# Tuning a minibinder against a Holophagaceae YdhG-like protein

The target is a YdhG-like domain-containing protein from Holophagaceae.

Target sequence: MEELEIFITKAQACLKHPQERQRAEALLRRWAALWAGPRRALATTFSNHGAFLHFDQLIGTTWAHVFSFHAAPRHGLSMRGPDTDRMRKSHKLRANPLDRSGLDAVYDAWSARPEGRPAGNAVEFLLDETSDETWEACLQDALTRL

Starting binder: SEKEELKKHEKKLKRLVKKVEKKFRREGNEERLEELEEKVKNALKKAGNDPIRVSYIPFKVFDYLL

Computed backbone of the complex, before any changes:
Amino acid sequence: MEELEIFITKAQACLKHPQERQRAEALLRRWAALWAGPRRALATTFSNHGAFLHFDQLIGTTWAHVFSFHAAPRHGLSMRGPDTDRMRKSHKLRANPLDRSGLDAVYDAWSARPEGRPAGNAVEFLLDETSDETWEACLQDALTRL
Amino acid sequence: SEKEELKKHEKKLKRLVKKVEKKFRREGNEERLEELEEKVKNALKKAGNDPIRVSYIPFKVFDYLL
Repeated sequence: MEELEIFITKAQACLKHPQERQRAEALLRRWAALWAGPRRALATTFSNHGAFLHFDQLIGTTWAHVFSFHAAPRHGLSMRGPDTDRMRKSHKLRANPLDRSGLDAVYDAWSARPEGRPAGNAVEFLLDETSDETWEACLQDALTRL
Repeated sequence: SEKEELKKHEKKLKRLVKKVEKKFRREGNEERLEELEEKVKNALKKAGNDPIRVSYIPFKVFDYLL
């Protein structure tokens, strides 16, 4: 809730047109509302590369960033994942390796979408290059395969 | 039990907080120390007695502040 509102504000600041701002907000609110339950969480972070909204999930005994939205002036709003390498600073607190089977299934489904493009070990979607149908399909992949 | 699981996650959280506090003290970063204390306090309040929610706190706080 608080994490989402902070991110929406930052994302809209990276978008010039009112219709893009409205579309970004609607997309983010829908994805966040469906990313529910005690094993799921949202976190907003910042870096020199912009603002990030991480969609986190407890997989087995290990928390992971499943995918993230990224807001920056250069590209507006994008979504990237599942880059599931948990080599985050907090990684050292985990005892067990991450079970990647669901994450790999999401990766395969997202990679099959023509609007997705390679981004390291993940797939990236840009707001202005991705249809509402594809956004919805990607959301359903994440909700059903994880 | 749920109480024992909660206790384990709270213990892990305390260990992480001490490690991060030690880092900020070495750096002389009083602003970050105050921010850490506030964020941990607020996160515990939001998590209540849910051990799954408490287990998220070290993951979030470590990545947010570092």

All structures and binding effects here are computed rather than measured.

## Helix 3 beside the target's strands

Round 1 tries F62K/D63L. Predicted affinity improves, and the variant becomes the incumbent, the design that subsequent replacements build on. Binder Asp63 only grazes target His65, whereas Leu63 rests against both Thr45 and His65, suggesting that this patch suits a nonpolar side chain. Binder position 62 makes no lasting contact in either form. Elsewhere, binder Ile52, Tyr56 and Lys60 gain contacts with target Leu58, the Leu42 backbone and Ala43, respectively.

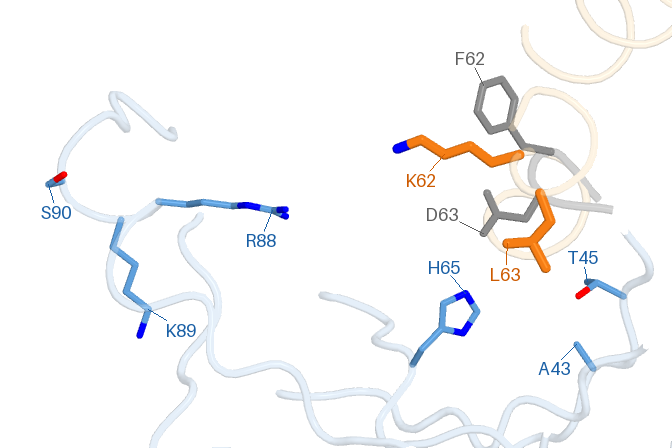
F62K/D63L with target Ala43, Thr45 and His65, showing old side chains in gray, new ones in orange and target residues in blue. The close-ups each come from a single predicted structure, whose polar contacts are dashed; the discussion ignores those that don't recur across predictions.

Round 2's F59Y/K60R variant is a stronger predicted binder than the incumbent and takes its place. Binder Tyr59 keeps the ring's packing against target Asp56, Trp63, Ala64 and His65, and adds hydrogen bonds to the His65 side chain and backbone. Binder Arg60 preserves lysine's salt bridge to target Glu3 and its packing against Ala43, while also hydrogen bonding to the Thr44 backbone. Either replacement could supply the gain.

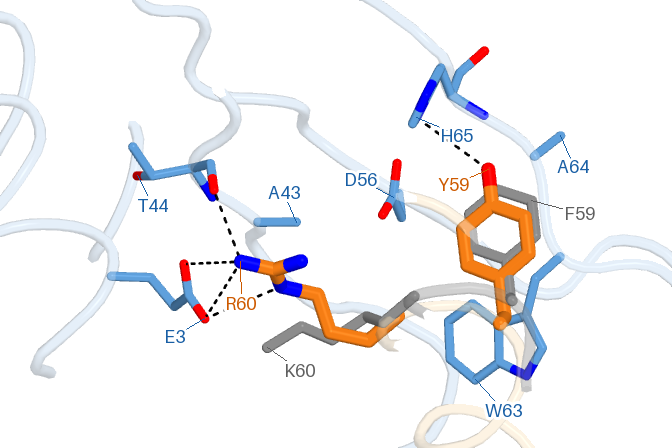
F59Y/K60R with target Glu3, Thr44 and His65.

## The start of helix 3 and neighboring helix 2

In round 3, I52F/S55G/R60A is predicted to perform far worse than the incumbent. Binder Phe52 loses isoleucine's packing against target Pro38 and Arg39, Gly55 lacks serine's hydroxyl for bonding to target Trp63, and Ala60 cannot form a salt bridge. The binder shifts, and its Lys39 takes over the links to target Glu3 and Thr44, apparently without making up the loss.

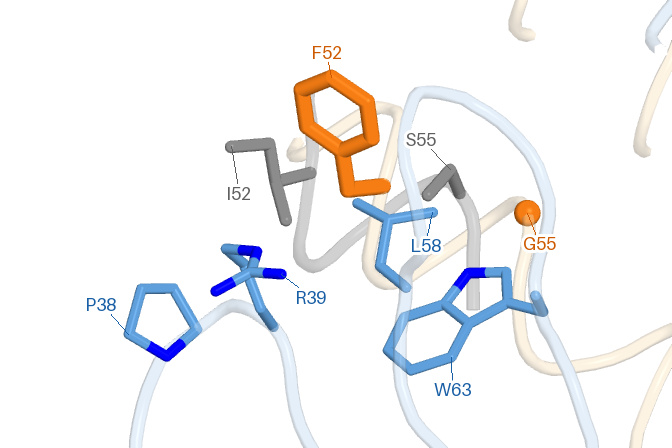
I52F/S55G with target Pro38, Arg39, Leu58 and Trp63.

All told, round 4's K39R/R53F binds more weakly in the model. Binder position 39, previously unengaged, now reaches target Glu3 and the Thr44 backbone in a shifted pose. However, binder Phe53 only brushes target Pro38, where arginine packed, and binder Ile52 leaves target Pro38 and Arg39. New contacts need to be weighed against those that disappear.

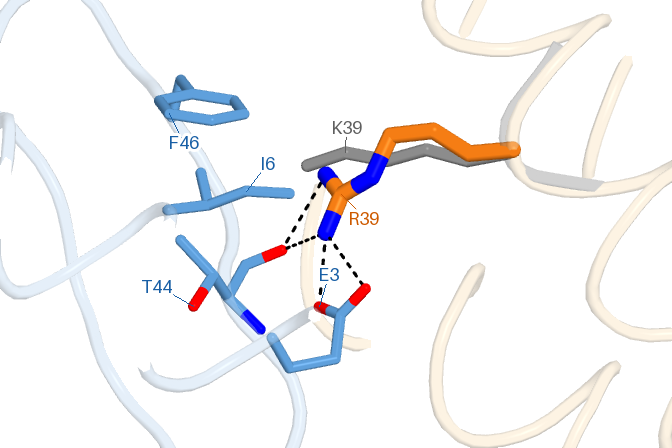
K39R with target Glu3, Thr44 and Phe46, the old binder overlaid on the new pose.

In round 5, K46R/R53Y is predicted to weaken binding greatly. Binder position 46 stays out of contact, and Tyr53 still packs against target Pro38, so the local contacts explain little. The cost may lie in a shifted pose, which breaks binder Tyr59's hydrogen bond to the target His65 side chain and separates binder Leu63 from target Thr45.

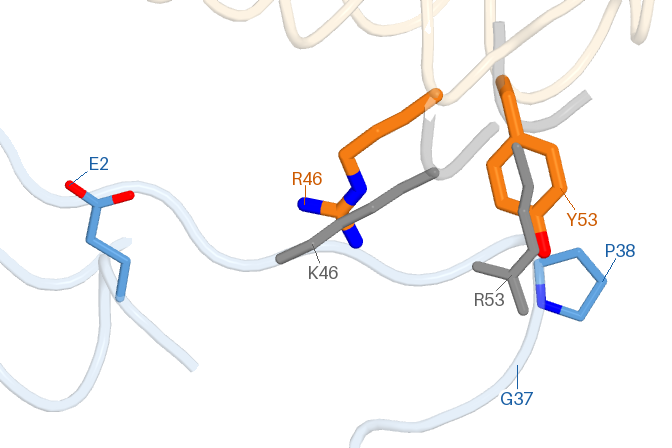
K46R/R53Y with target Glu2, Gly37 and Pro38.

## The middle of helix 3, over target Asp56 and Trp63

Round 6's Y56W/Y59L is expected to weaken the complex severely. In the incumbent, binder Tyr56 lies against target Ala41, Asp56 and Trp63 and hydrogen bonds to that aspartate. Tryptophan is bulkier and has no hydroxyl, while leucine removes the ring at binder position 59. The variant cannot be placed reliably on the target, so these explanations rest on chemistry alone.

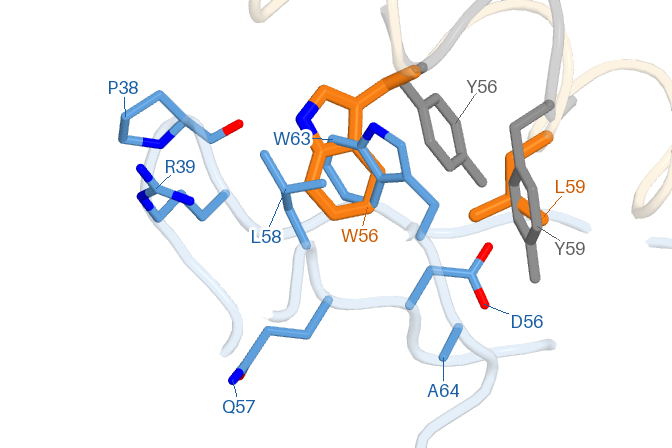
Y56W/Y59L overlaid on the incumbent's pose, with target Asp56, Leu58 and Trp63.

Round 7 tries Y56Q/Y59E. Predicted affinity falls sharply, again with no dependable binding geometry. Both binder rings give way to flexible polar chains, and Glu59 would bring a negative charge near target Asp56, probably adding repulsion to lost packing.

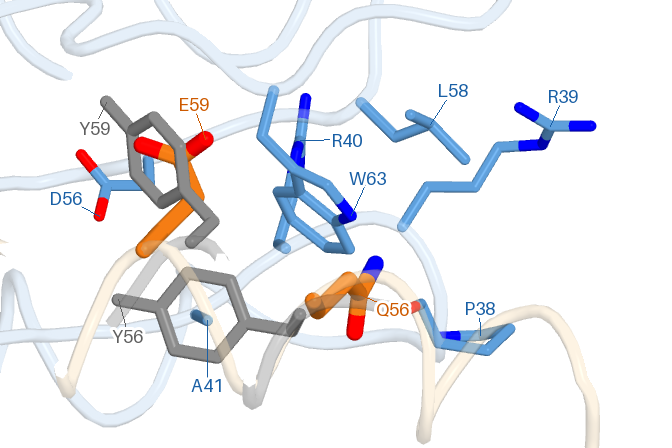
Y56Q/Y59E overlaid on the incumbent's pose, with target Ala41, Asp56 and Trp63.

Set against the incumbent, round 8's Y59V/R60E is a much weaker predicted binder. Its placement is uncertain, but valine seems too short to cover tyrosine's patch, and binder Glu60 would face target Glu3 with a like charge where arginine made a salt bridge.

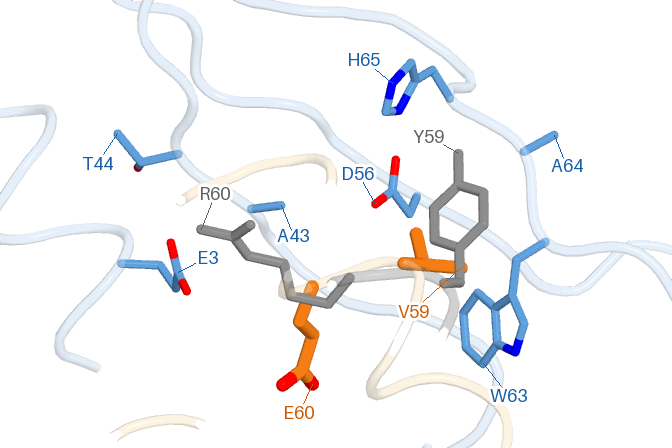
Y59V/R60E overlaid on the incumbent's pose, with target Glu3, Trp63 and His65.

In round 9, D50E/Y56R performs far worse in the prediction, and no trustworthy pose emerges. Binder Asp50, in a loop, only skims target Pro38, making the loss of binder Tyr56 the likelier cause. Arginine could in principle pair with target Asp56, but charge may be a poor substitute for a well-fitted ring.

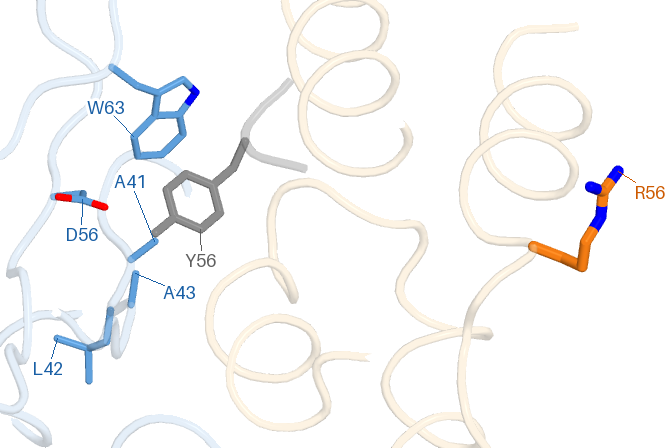
Y56R overlaid on the incumbent's pose, with target Ala41, Asp56 and Trp63.

## Around target Glu3, Thr45 and His65

Overall, round 10's Y59F/R60Q is modelled to bind more weakly. Binder Phe59 retains the ring packing but loses the hydrogen bonds to target His65. Binder Gln60 keeps target Ala43 while giving up Glu3 and Thr44. Although binder Lys39 picks up the salt bridge, the net loss of polar contacts plausibly explains the decline.

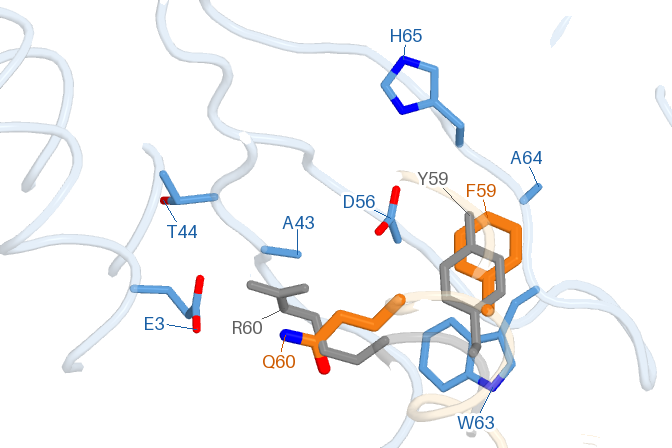
Y59F/R60Q with target Glu3, Ala43, Thr44 and His65.

In round 11, D50S/Y59Q/R60L is predicted to weaken binding substantially. With no reliable pose, the new contacts are unknown. As in round 8, the binder loses its ring at 59 and its positive charge at 60 together, which probably matters more than the loop replacement.

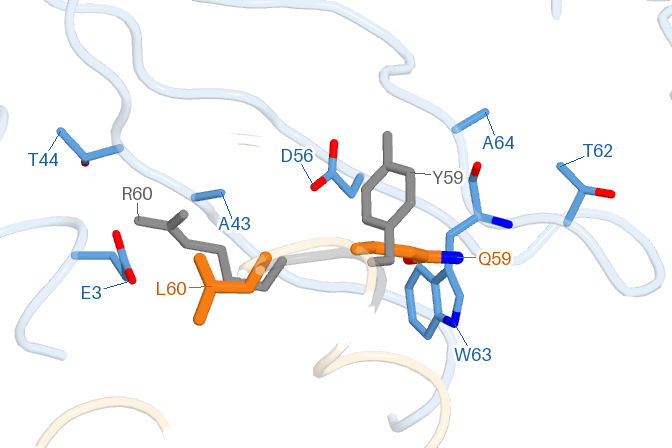
Y59Q/R60L overlaid on the incumbent's pose, with target Glu3, Asp56 and Trp63.

Round 12's R53N/L63F is expected to weaken the complex. Binder Asn53 scarcely reaches target Pro38, and Phe63 loses leucine's hold on target Thr45 and His65. Binder Tyr64 settles against target Ala43 and Thr45 instead, which suggests that a ring fits poorly from position 63.

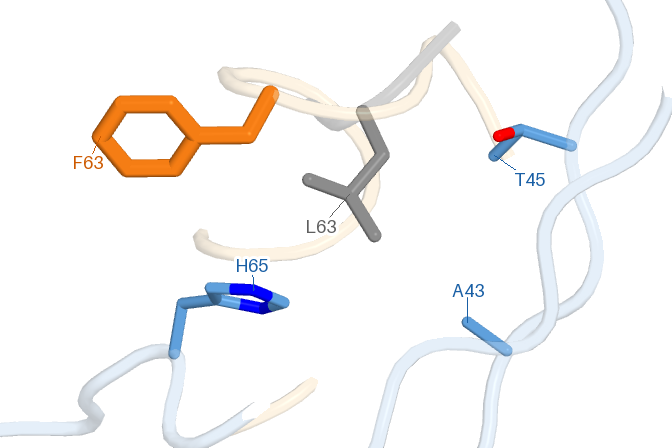
L63F with target Ala43, Thr45 and His65.

Round 13 tries I52E/Y59H. Computed affinity drops steeply. Binder His59 still covers tyrosine's patch in a shifted pose, with hydrogen bonds redirected to target Asp56 and the Trp63 backbone. Binder Glu52 abandons target Pro38, Arg39 and Leu58, perhaps because a carboxylate is ill suited to packing against their hydrocarbon surfaces.

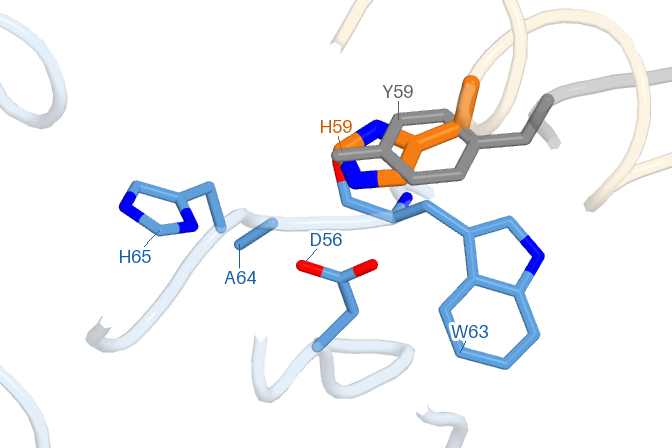
Y59H with target Asp56, Trp63, Ala64 and His65.

Round 14's K8E/Y59F is a weaker predicted binder than the incumbent. Binder position 8, on helix 1, has no stable contact before or after. Phe59 again packs without hydrogen bonding to target His65. That loss may be the cost, although binder Arg53 gains bonds to the target backbone and an indirect effect of K8E cannot be excluded.

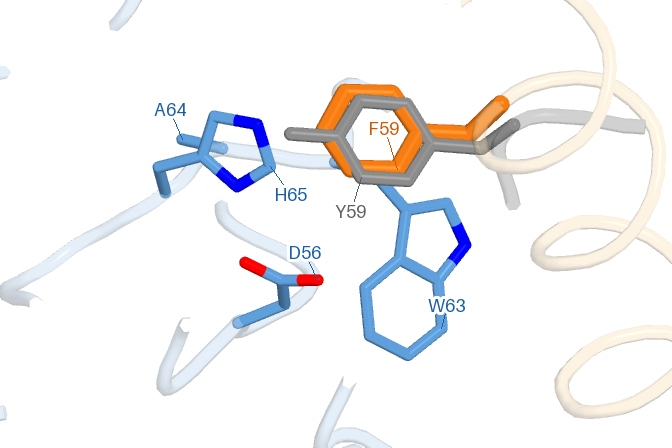
Y59F with target Asp56, Trp63, Ala64 and His65.

In round 15, R53T/R60H is predicted to fare far worse than the incumbent. Binder Thr53 loses target Pro38, and His60 keeps only target Ala43. Both are shorter than arginine, and histidine is mostly neutral, so reach and charge are the probable deficits.

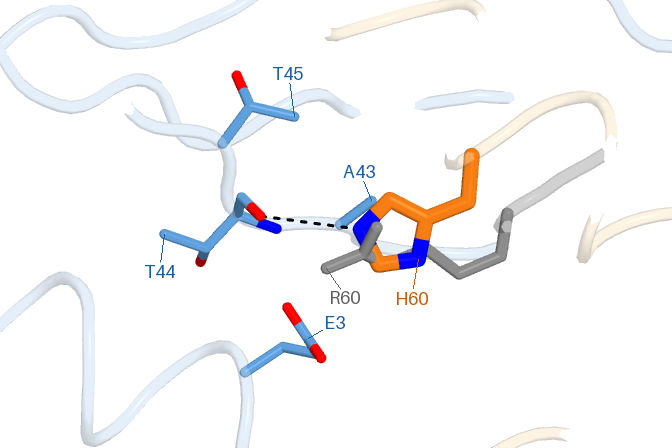
R60H with target Glu3, Ala43 and Thr44.

Taken together, round 16's N29D/Y59F/L63M binds more strongly in the model and becomes the incumbent. Binder Met63 keeps leucine's contacts with target Thr45 and His65 and adds Ala43, as a longer, flexible chain might. Binder Phe59 again gives up the hydrogen bonds, and loop position 29 remains out of contact. Since Y59F accompanies declines in rounds 10 and 14, methionine is a plausible source of the gain, but no variant isolates it.

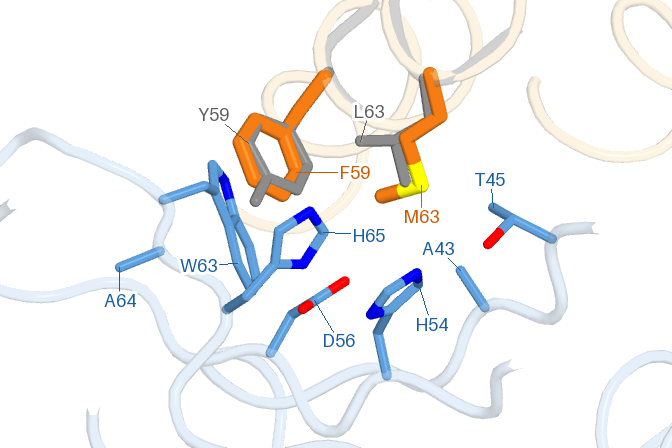
Y59F/L63M with target Ala43, Thr45, Trp63 and His65.

## From the target's Pro38 loop across its strands

In round 17, D50V/R53K is predicted to weaken binding greatly. The incumbent's Arg53 packs against target Pro38 and hydrogen bonds to the backbone of Pro38 and Arg40, whereas the variant has no credible pose. Lysine keeps the charge but lacks arginine's broad array of hydrogen bond donors. Valine might also disturb the binder's loop.

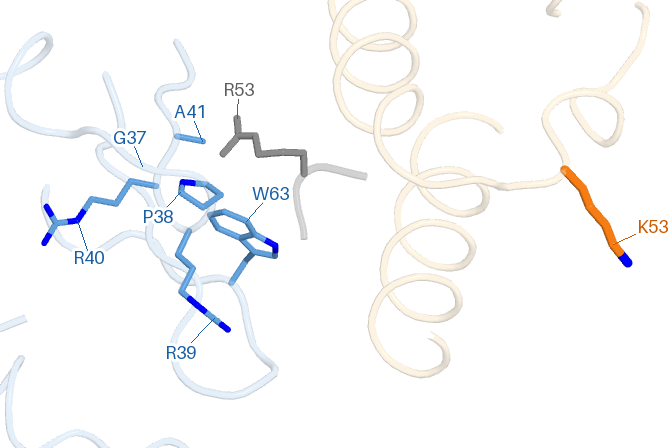
R53K overlaid on the incumbent's pose, with target Pro38, Arg39 and Arg40.

Round 18's Y56F/M63W is expected to leave the complex much weaker. Binder Phe56 packs as tyrosine does but cannot hydrogen bond to target Asp56. The binder's new Trp63 loses all of methionine's contacts, echoing phenylalanine in round 12, and its Arg60 loses the bond to target Thr44. Either replacement could be responsible.

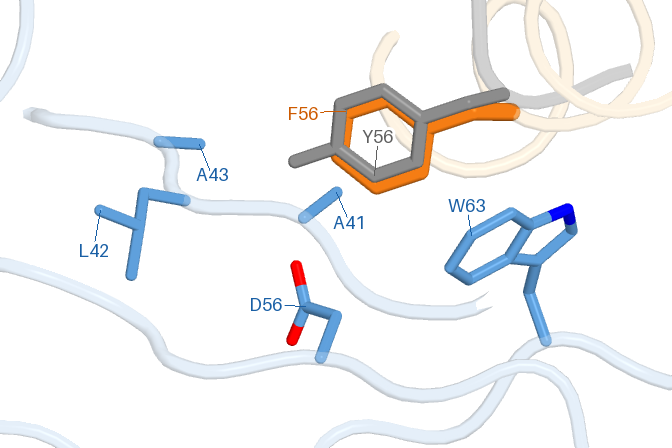
Y56F with target Ala41, Asp56 and Trp63.

## The interface as a whole

The best design comes from round 16. It differs from the start by N29D/K60R/F62K/D63M, with position 59 back at phenylalanine, and is predicted to bind far better through a confidently modelled interface.

Final binder: SEKEELKKHEKKLKRLVKKVEKKFRREGDEERLEELEEKVKNALKKAGNDPIRVSYIPFRVKMYLL

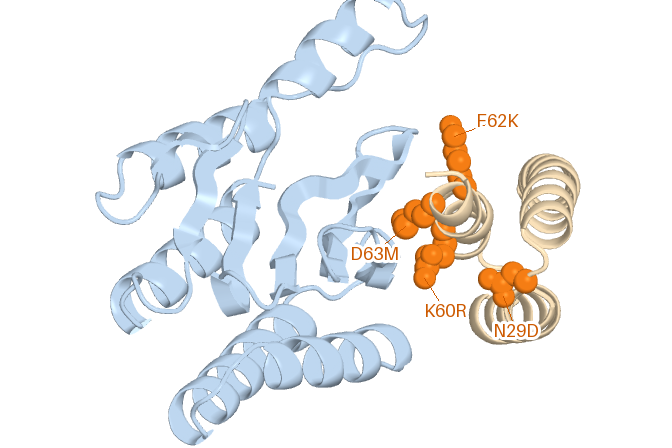
The final complex, with the target in pale blue, the binder in pale orange and side chains that differ from the start as orange spheres.

The predictions favor an interface carried by binder helix 3, though every round combines replacements, so each preference is an inference. At its center, they favor Tyr56, with a hydroxyl for target Asp56, and phenylalanine or tyrosine at binder position 59. At the helix's start, they favor nonpolar Ile52 against target Pro38, Arg39 and Leu58, Arg53 for the target loop's backbone, and Ser55 for a hydrogen bond to target Trp63. Farther along, they favor binder Arg60 for target Glu3 and Thr44, and methionine or leucine at binder position 63.

The predictions argue against removing the binder's central rings or the hydroxyl at 56, replacing the arginine at 53, or giving up the positive charge at 60. They also disfavor acidic or bulky aromatic side chains at binder positions 52 and 63.